User: The target is the TnpV protein from Eubacteriales: MTDQKLIAGIFNDFLGLYTGKIQTGIRPLIEKYKNHPMLMGLLSNLDEAAKIQAPKAMKEIYSFYKEYRGRDLEDADWKELTEKARQISAGWEENEWVRRIVLEMISLLDPDDAERRRIALEVEKEMEAAEQKMNAA
The starting binder is this nanobody: QVQLQESGGGLVQPGGSLRLSCAASGSISNALIMGWYRQAPGKQREPVAISTRGGATNYAEPVKGRFTISRDNAQNKVYLQMNSLKPEDTAVYYCWLVFYDADRPSWGQGTQVTVSS

Co-folded model of the target and the binder:
Amino acid sequence: MTDQKLIAGIFNDFLGLYTGKIQTGIRPLIEKYKNHPMLMGLLSNLDEAAKIQAPKAMKEIYSFYKEYRGRDLEDADWKELTEKARQISAGWEENEWVRRIVLEMISLLDPDDAERRRIALEVEKEMEAAEQKMNAA
Amino acid sequence: QVQLQESGGGLVQPGGSLRLSCAASGSISNALIMGWYRQAPGKQREPVAISTRGGATNYAEPVKGRFTISRDNAQNKVYLQMNSLKPEDTAVYYCWLVFYDADRPSWGQGTQVTVSS
Repeated sequence: MTDQKLIAGIFNDFLGLYTGKIQTGIRPLIEKYKNHPMLMGLLSNLDEAAKIQAPKAMKEIYSFYKEYRGRDLEDADWKELTEKARQISAGWEENEWVRRIVLEMISLLDPDDAERRRIALEVEKEMEAAEQKMNAA
Repeated sequence: QVQLQESGGGLVQPGGSLRLSCAASGSISNALIMGWYRQAPGKQREPVAISTRGGATNYAEPVKGRFTISRDNAQNKVYLQMNSLKPEDTAVYYCWLVFYDADRPSWGQGTQVTVSS
């Protein structure tokens, strides 16, 4: 599955859950996407999401991702990308949910951040398994 | 599974008010999202209002300023106060809840609201 298809799926499933248009709950979505950092980000602060028109913000953020995904990003591209990310955040009055999602998108576009996130996810899974063993004892 | 039952619907004149109630069979304090949908004849079900566990609210544009969602965790109820009702608000109203640890949202069976002279 391409990264674009994965991100589109996460966004569509979150919007469906958030607006009540799908019958799937939160736990099955987390399992489906294997705790993907984008999904966890979308779920992380629903109180902030409710303060704005979240579907409109998500469309804008997804368009930002589509513009840069799959490109070989040079220094000039990163400068442009960073300025557009700042403009999105400012346009939503620095809403913390929007800022979190924009930062997750930037991380997905940065190959070094993708590897760090993969390692962190592996560590998190090991810690959860250890906690489950202790609670079951 | 938490079961939901709506009440408080009925026939009301334009400009009138109704308060819908959604009684849950169990605790709602851990619901992450709670809300109201409506379905008018011949139309698809549409969101009306949501409330989050932290108490933030969001409303569909046609009802903003006229409808207020609220909840009572002690009585396991969710409410929709509907003021300044219009014929366009005629629909079956459904409550729904989303829990972190449930496989699907909980839905009520609906209550009819009719706004007519």
Where do they meet?

Reply: The nanobody's CDR2 lies against a mostly helical patch spanning target L46 to I52. CDR3 and nearby framework residues cover the helix and loop segments from target Y18 to I30, while I33 in CDR1 touches both target Y18 and L46. Numbering is sequential along each chain and follows no antibody scheme. All structures and outcomes here are computed predictions, with no experiment to confirm them.

User: What happens in the first step, with binder T52->Y + R104->T?

Reply: Predicted affinity falls sharply, so the starting design stays. Binder T52 rests against target L46 and D47 and hydrogen-bonds to D47, whereas R104 only grazes target Q23 to G25. The variant cannot be placed reliably on the target. Tyrosine may be too large for the threonine's space, though this step does not separate the replacements.

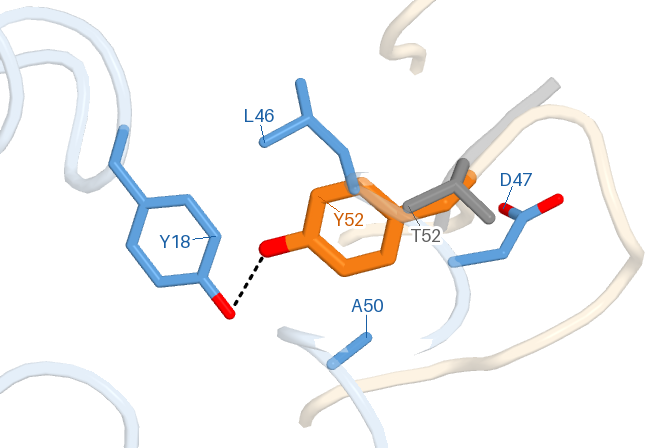
Binder T52->Y is shown with the old side chain in gray, the new one in orange, and target Y18, L46, D47 and A50 in blue. Dashes in these pictures mark polar contacts in a single prediction; a bond that most other predictions lack is treated as absent in the text.

User: And R104->G alone?

Reply: Predicted affinity rises, making this the best design so far. Glycine in this CDR3 position only brushes target Q23. Elsewhere, binder N58 and the Y59 backbone gain hydrogen bonds to target Q53, and binder V98 meets target L17, while framework Y37 loses contacts along target T19 to K21. Removing a long, charged side chain and freeing the backbone may let the nanobody settle differently.

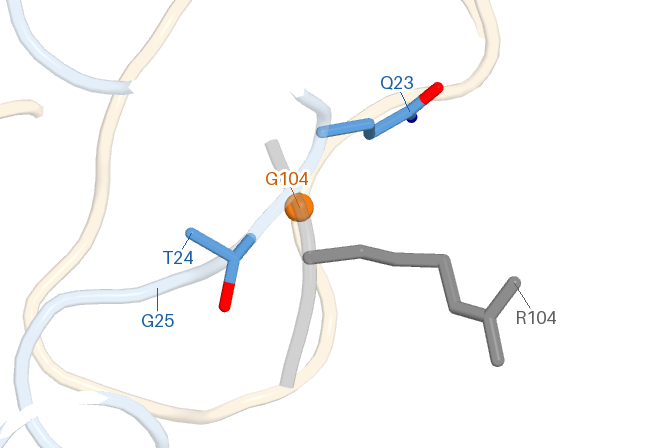
Binder R104->G is shown beside target Q23, T24 and G25.

User: What does W96->Y + P105->A do in CDR3?

Reply: It raises predicted affinity, and both replacements carry forward. Tyrosine keeps the tryptophan's packing against target T19 and G20, and adds packing against target Y18 and a hydrogen bond to its backbone. Alanine retains the proline's backbone bond to target Q23. The contacts suggest that a ring tipped with a hydroxyl suits this spot, but alanine may also contribute.

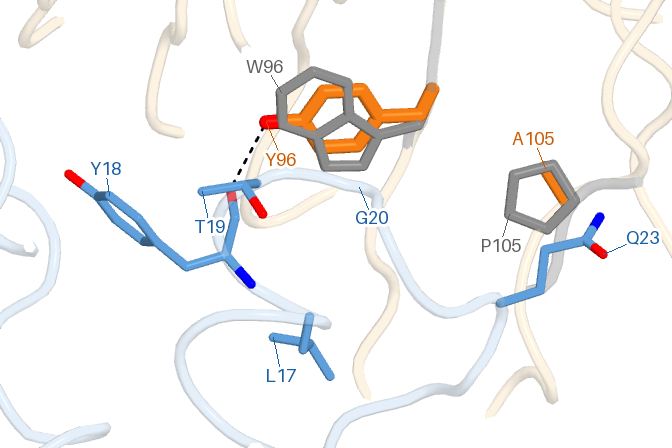
Binder W96->Y + P105->A appears with target L17, Y18, T19, G20 and Q23.

User: How about I33->L + D103->N?

Reply: Predicted affinity holds about level, and neither is kept. Leucine covers target Y18 and L46 as isoleucine does, a fair exchange of similar hydrophobic side chains. Binder D103 by now only skims target Q23 to G25 and P28, so little seems lost when asparagine makes no lasting contact.

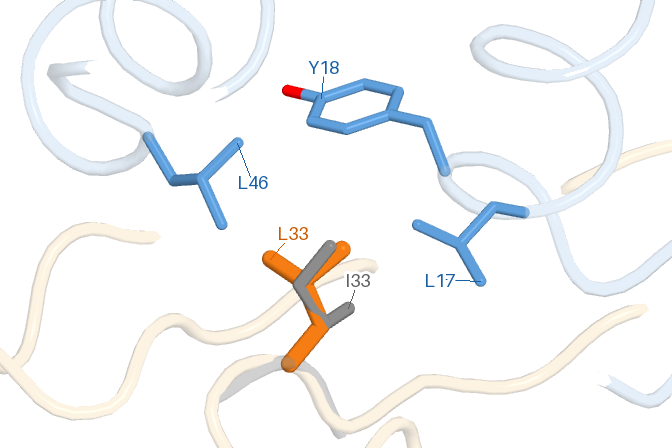
Binder I33->L is drawn with target L17, Y18 and L46.

User: What about T52->N?

Reply: Predicted affinity falls steeply, and threonine stays. No dependable binding arrangement emerges, and this time position 52 alone is responsible. Threonine offers a hydroxyl for target D47 and a compact, branched shape to fit against L46. Asparagine can also form hydrogen bonds, so polarity without that shape is apparently insufficient.

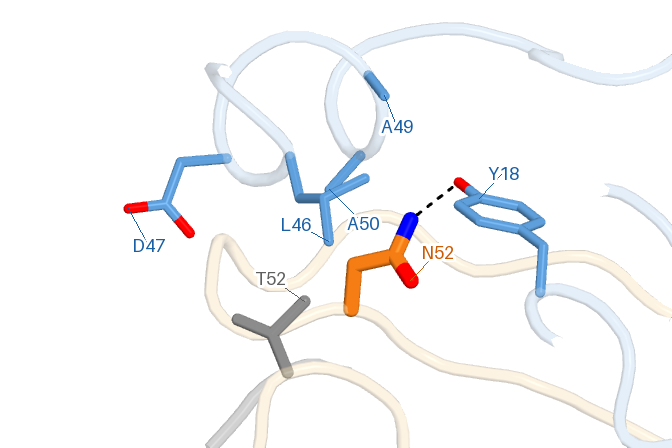
Binder T52->N is shown among target Y18, L46, D47, A49 and A50.

User: What comes of N58->F + Y96->Q?

Reply: A large fall in predicted affinity, so the pair is dropped. Binder N58 hydrogen-bonds to target Q53 and the backbone of target A50 and I52, which a phenylalanine side chain cannot do. Glutamine removes the ring lying against target Y18 to G20. Either loss could matter, and the variant's placement is too uncertain to tell.

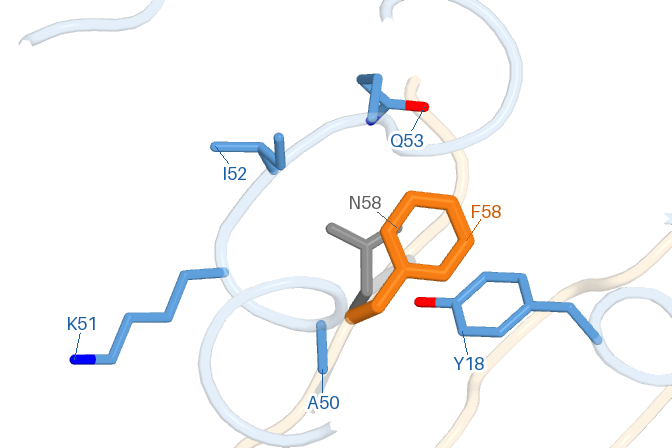
Binder N58->F appears beside target Y18, A50, K51, I52 and Q53.

User: And S106->A?

Reply: Predicted affinity is essentially unchanged, and serine remains. Either residue makes only glancing contact with target Q23, so this CDR3 hydroxyl seems to contribute little.

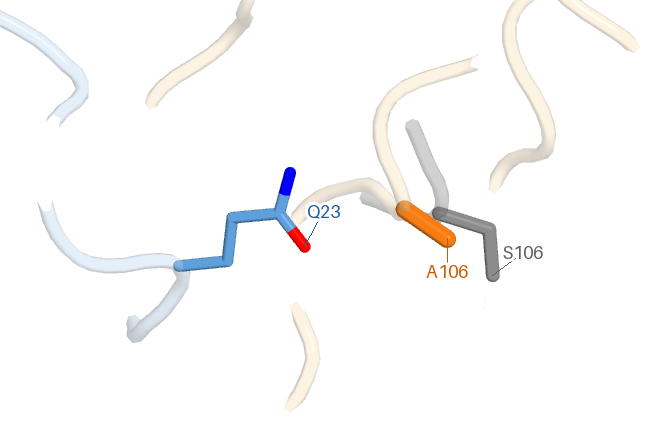
Binder S106->A is shown near target Q23.

User: How does G54->K + A56->N fare in CDR2?

Reply: It leaves predicted affinity about where it is, and is not adopted. Lysine lies against target D47, which glycine hardly reaches, and asparagine exchanges alanine's packing on D47 for a hydrogen bond. Framework R45 also gains a bond to the target T19 backbone. These polar contacts may only repay the cost of shedding water.

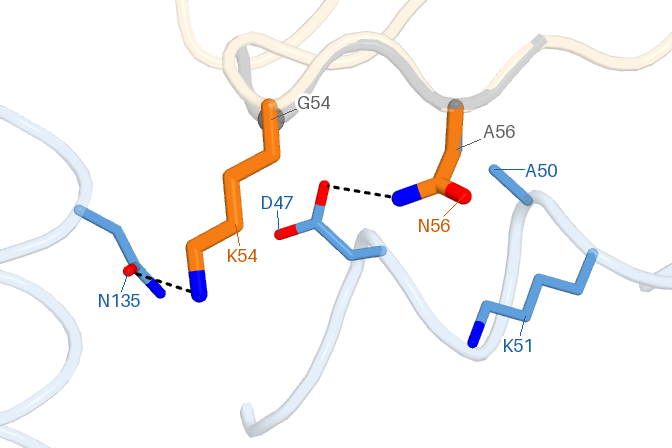
Binder G54->K + A56->N is shown with target D47, A50, K51 and N135, the old binder laid onto the new pose.

User: What follows from G55->D + Y96->R?

Reply: Predicted affinity falls, and the best design so far stands. Aspartate loses glycine's faint contact with target D47, whose charge it shares. Arginine still touches target G20 and bonds to the L17 backbone, but gives up tyrosine's contacts with Y18 and T19. Binder Y37, Y100 and D103 gain contacts, yet backbone bonds vanish from binder F99 and Y100 to target I26, and from binder Y59 to target Q53. The losses plausibly outweigh the gains.

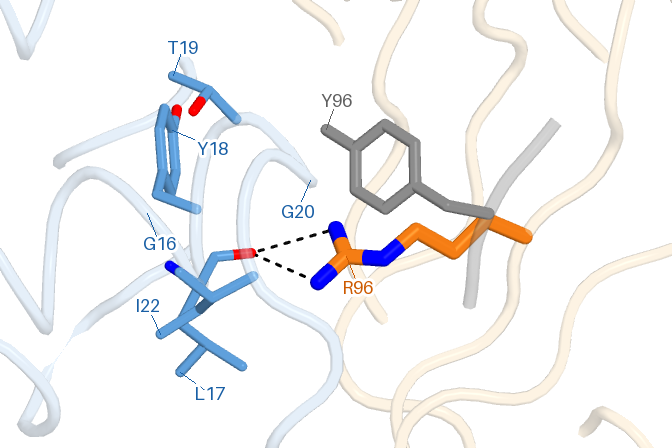
Binder Y96->R is drawn with target G16, L17, Y18, T19, G20 and I22.

User: What about G54->Y + Y59->S?

Reply: There is no clear change in predicted affinity, so neither carries forward. The new tyrosine leans on target D47, and serine preserves the backbone bond to target Q53, which needs no particular side chain. Binder E61 gains contact with target Q53 as binder V98 loses contact with target I26. Positions 54 and 59 both look tolerant.

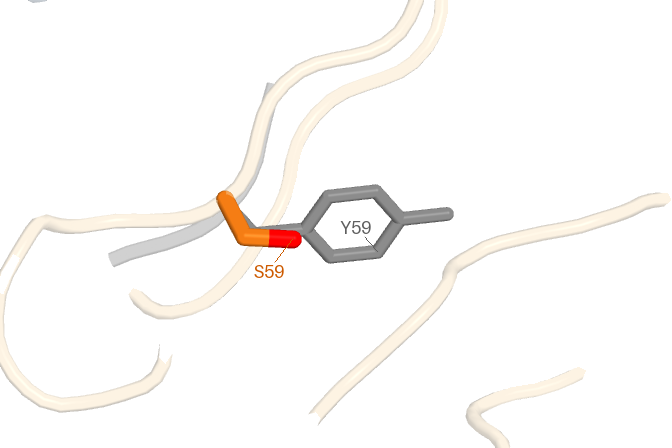
Binder Y59->S is shown with no target residue close enough to draw.

User: And T52->H + N58->E?

Reply: Predicted affinity falls a long way, and both are discarded. The variant has no trustworthy modelled interface. Histidine puts a ring where threonine fits against target L46 and D47. Glutamate lacks the amide with which asparagine can donate hydrogen bonds to the target backbone at A50 and I52. Either could unseat CDR2.

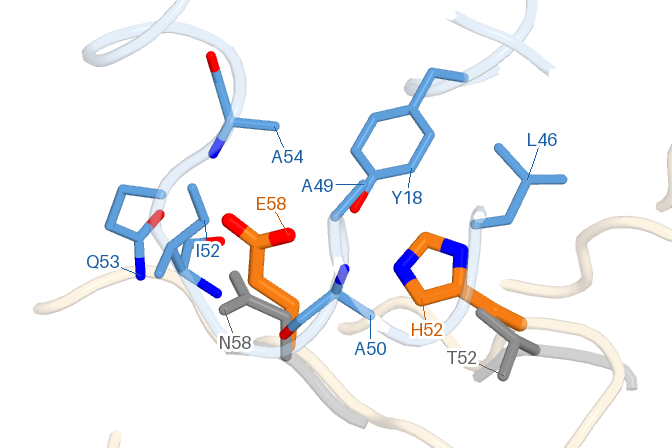
Binder T52->H + N58->E is laid onto the earlier design's pose, with target Y18, L46, A49, A50, I52, Q53 and A54.

User: What does Y96->W + Y100->S give?

Reply: Much lower predicted affinity, so both tyrosines stay. Tryptophan touches target T19 and G20 but loses the packing and bond at Y18. Binder Y100 lies against target I26 and R27 and pairs with their backbone, whereas serine scarcely reaches them. Binder F99 also loses its bond to target I26, though framework W107 gains contact with target G20. Both sites lose contacts, so the blame may be shared.

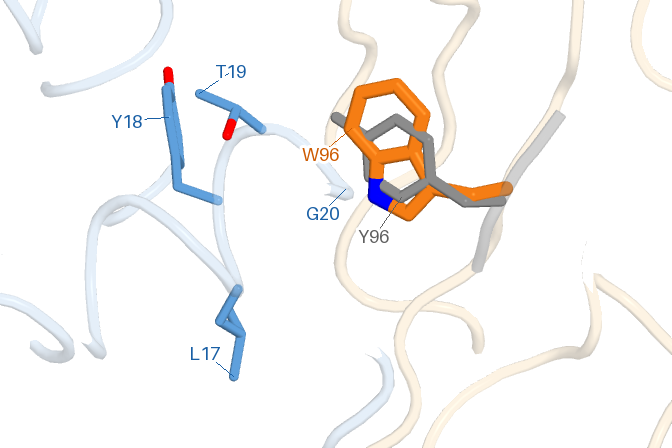
Binder Y96->W appears with target L17, Y18, T19 and G20.

User: How about Y59->I + Y96->F?

Reply: Predicted affinity falls heavily, and the pair is set aside. Isoleucine loses the backbone bond to target Q53. Phenylalanine, lacking the hydroxyl, makes no bond to target Y18 and retains only the G20 contact. Binder F99, Y100 and A105 lose backbone bonds too, while framework Y37 and W107 gain packing. The hydroxyl may help position CDR3, but its effect is not isolated.

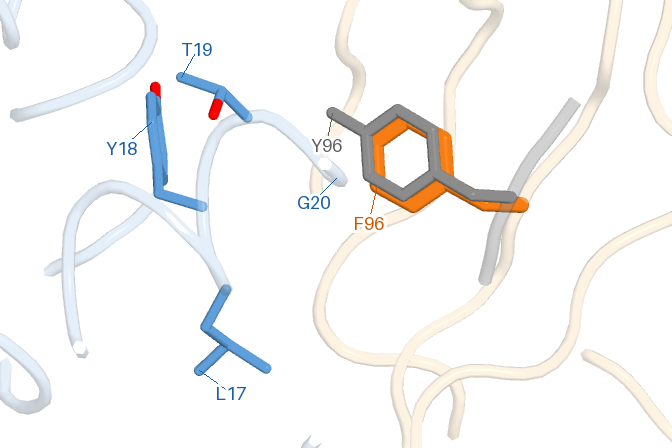
Binder Y96->F is shown against target L17, Y18, T19 and G20.

User: And Y96->L + V98->I?

Reply: This step brings a large fall in predicted affinity and is not kept. Leucine offers target Y18 neither a ring nor a hydroxyl, and isoleucine adds bulk where valine meets target L17 and I26. With no reliable placement for the variant, both explanations remain tentative.

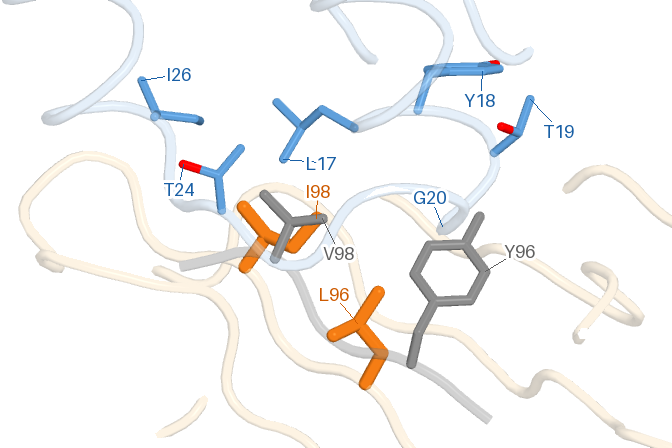
Binder Y96->L + V98->I is drawn with target L17, Y18, T19, G20, T24 and I26.

User: What happens with L32->F + Y100->E?

Reply: Predicted affinity rises, and this becomes the best design so far. In CDR1, phenylalanine keeps leucine's contact with target I26 and also reaches L46. Glutamate preserves the backbone pairing with target I26 and R27, trading tyrosine's packing for a salt bridge to R27. Framework R45 and W107 gain hydrogen bonds to the target T19 backbone and Q23 respectively, while binder V98 leaves target I26. Wider hydrophobic coverage, charge pairing or both could explain the rise.

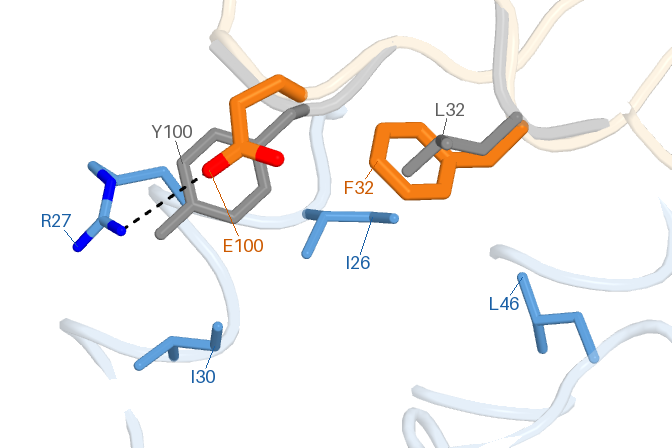
Binder L32->F + Y100->E appears with target I26, R27, I30 and L46.

User: What about N58->T + F99->M?

Reply: Predicted affinity falls far, and neither is retained. The variant finds no convincing position on the target. Threonine may be too short to reproduce asparagine's bonds to target A50, I52 and Q53. Binder F99 bonds to target I26 through its backbone, which methionine could also do, although the ring might support the loop's shape.

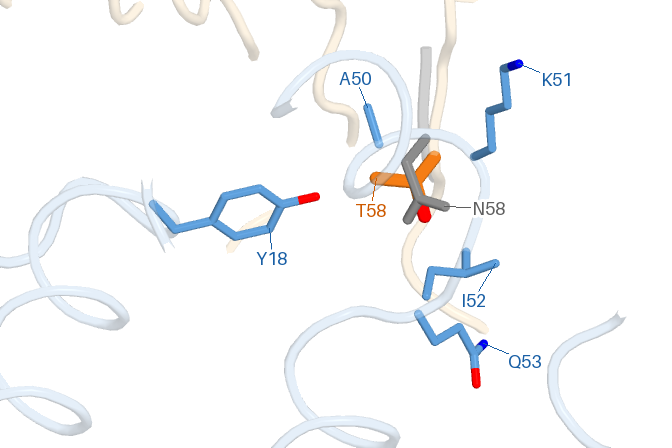
Binder N58->T is shown beside target Y18, A50, K51, I52 and Q53.

User: Which design is best overall?

Reply: The one carrying L32->F + W96->Y + Y100->E + R104->G + P105->A, with predicted affinity far above the start and a confidently modelled interface: QVQLQESGGGLVQPGGSLRLSCAASGSISNAFIMGWYRQAPGKQREPVAISTRGGATNYAEPVKGRFTISRDNAQNKVYLQMNSLKPEDTAVYYCYLVFEDADGASWGQGTQVTVSS

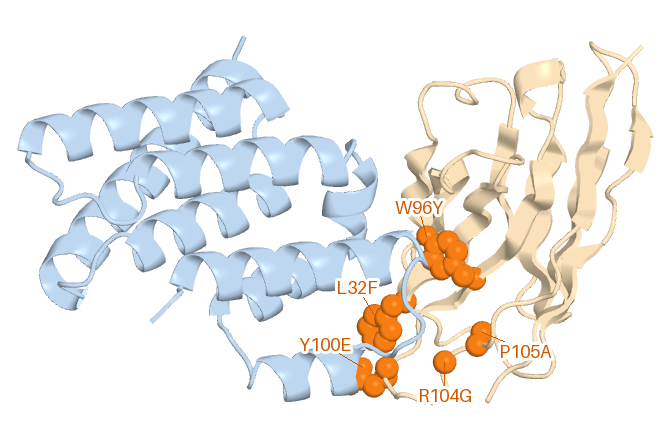
The whole final complex shows the target in pale blue and the binder in pale orange, with side chains that differ from the start as orange spheres.

User: What does this target want from a binder?

Reply: In CDR2, the predictions favor compact polar side chains: threonine at 52 against target L46 and D47, and asparagine at 58 bonding to target A50, I52 and Q53. In CDR3 they favor tyrosine at 96, covering target Y18 to G20 and bonding to the Y18 backbone. The evidence for 52 is direct, while 58 and 96 change only alongside other positions.

Around these, the favored design sets hydrophobic F32, I33, I50 and V98 against target L17, Y18, I26 and L46. Its CDR3 backbone pairs with target I26 and R27, its acidic E100 meets R27, and glycine is preferred to arginine at 104.

The predictions argue against larger residues at binder 52, losing the amide at 58, replacing the tyrosine at 96, or disturbing the CDR3 backbone pairing. The replacements tried at binder 54, 56, 103 and 106 leave predicted affinity about level, even where they add contacts.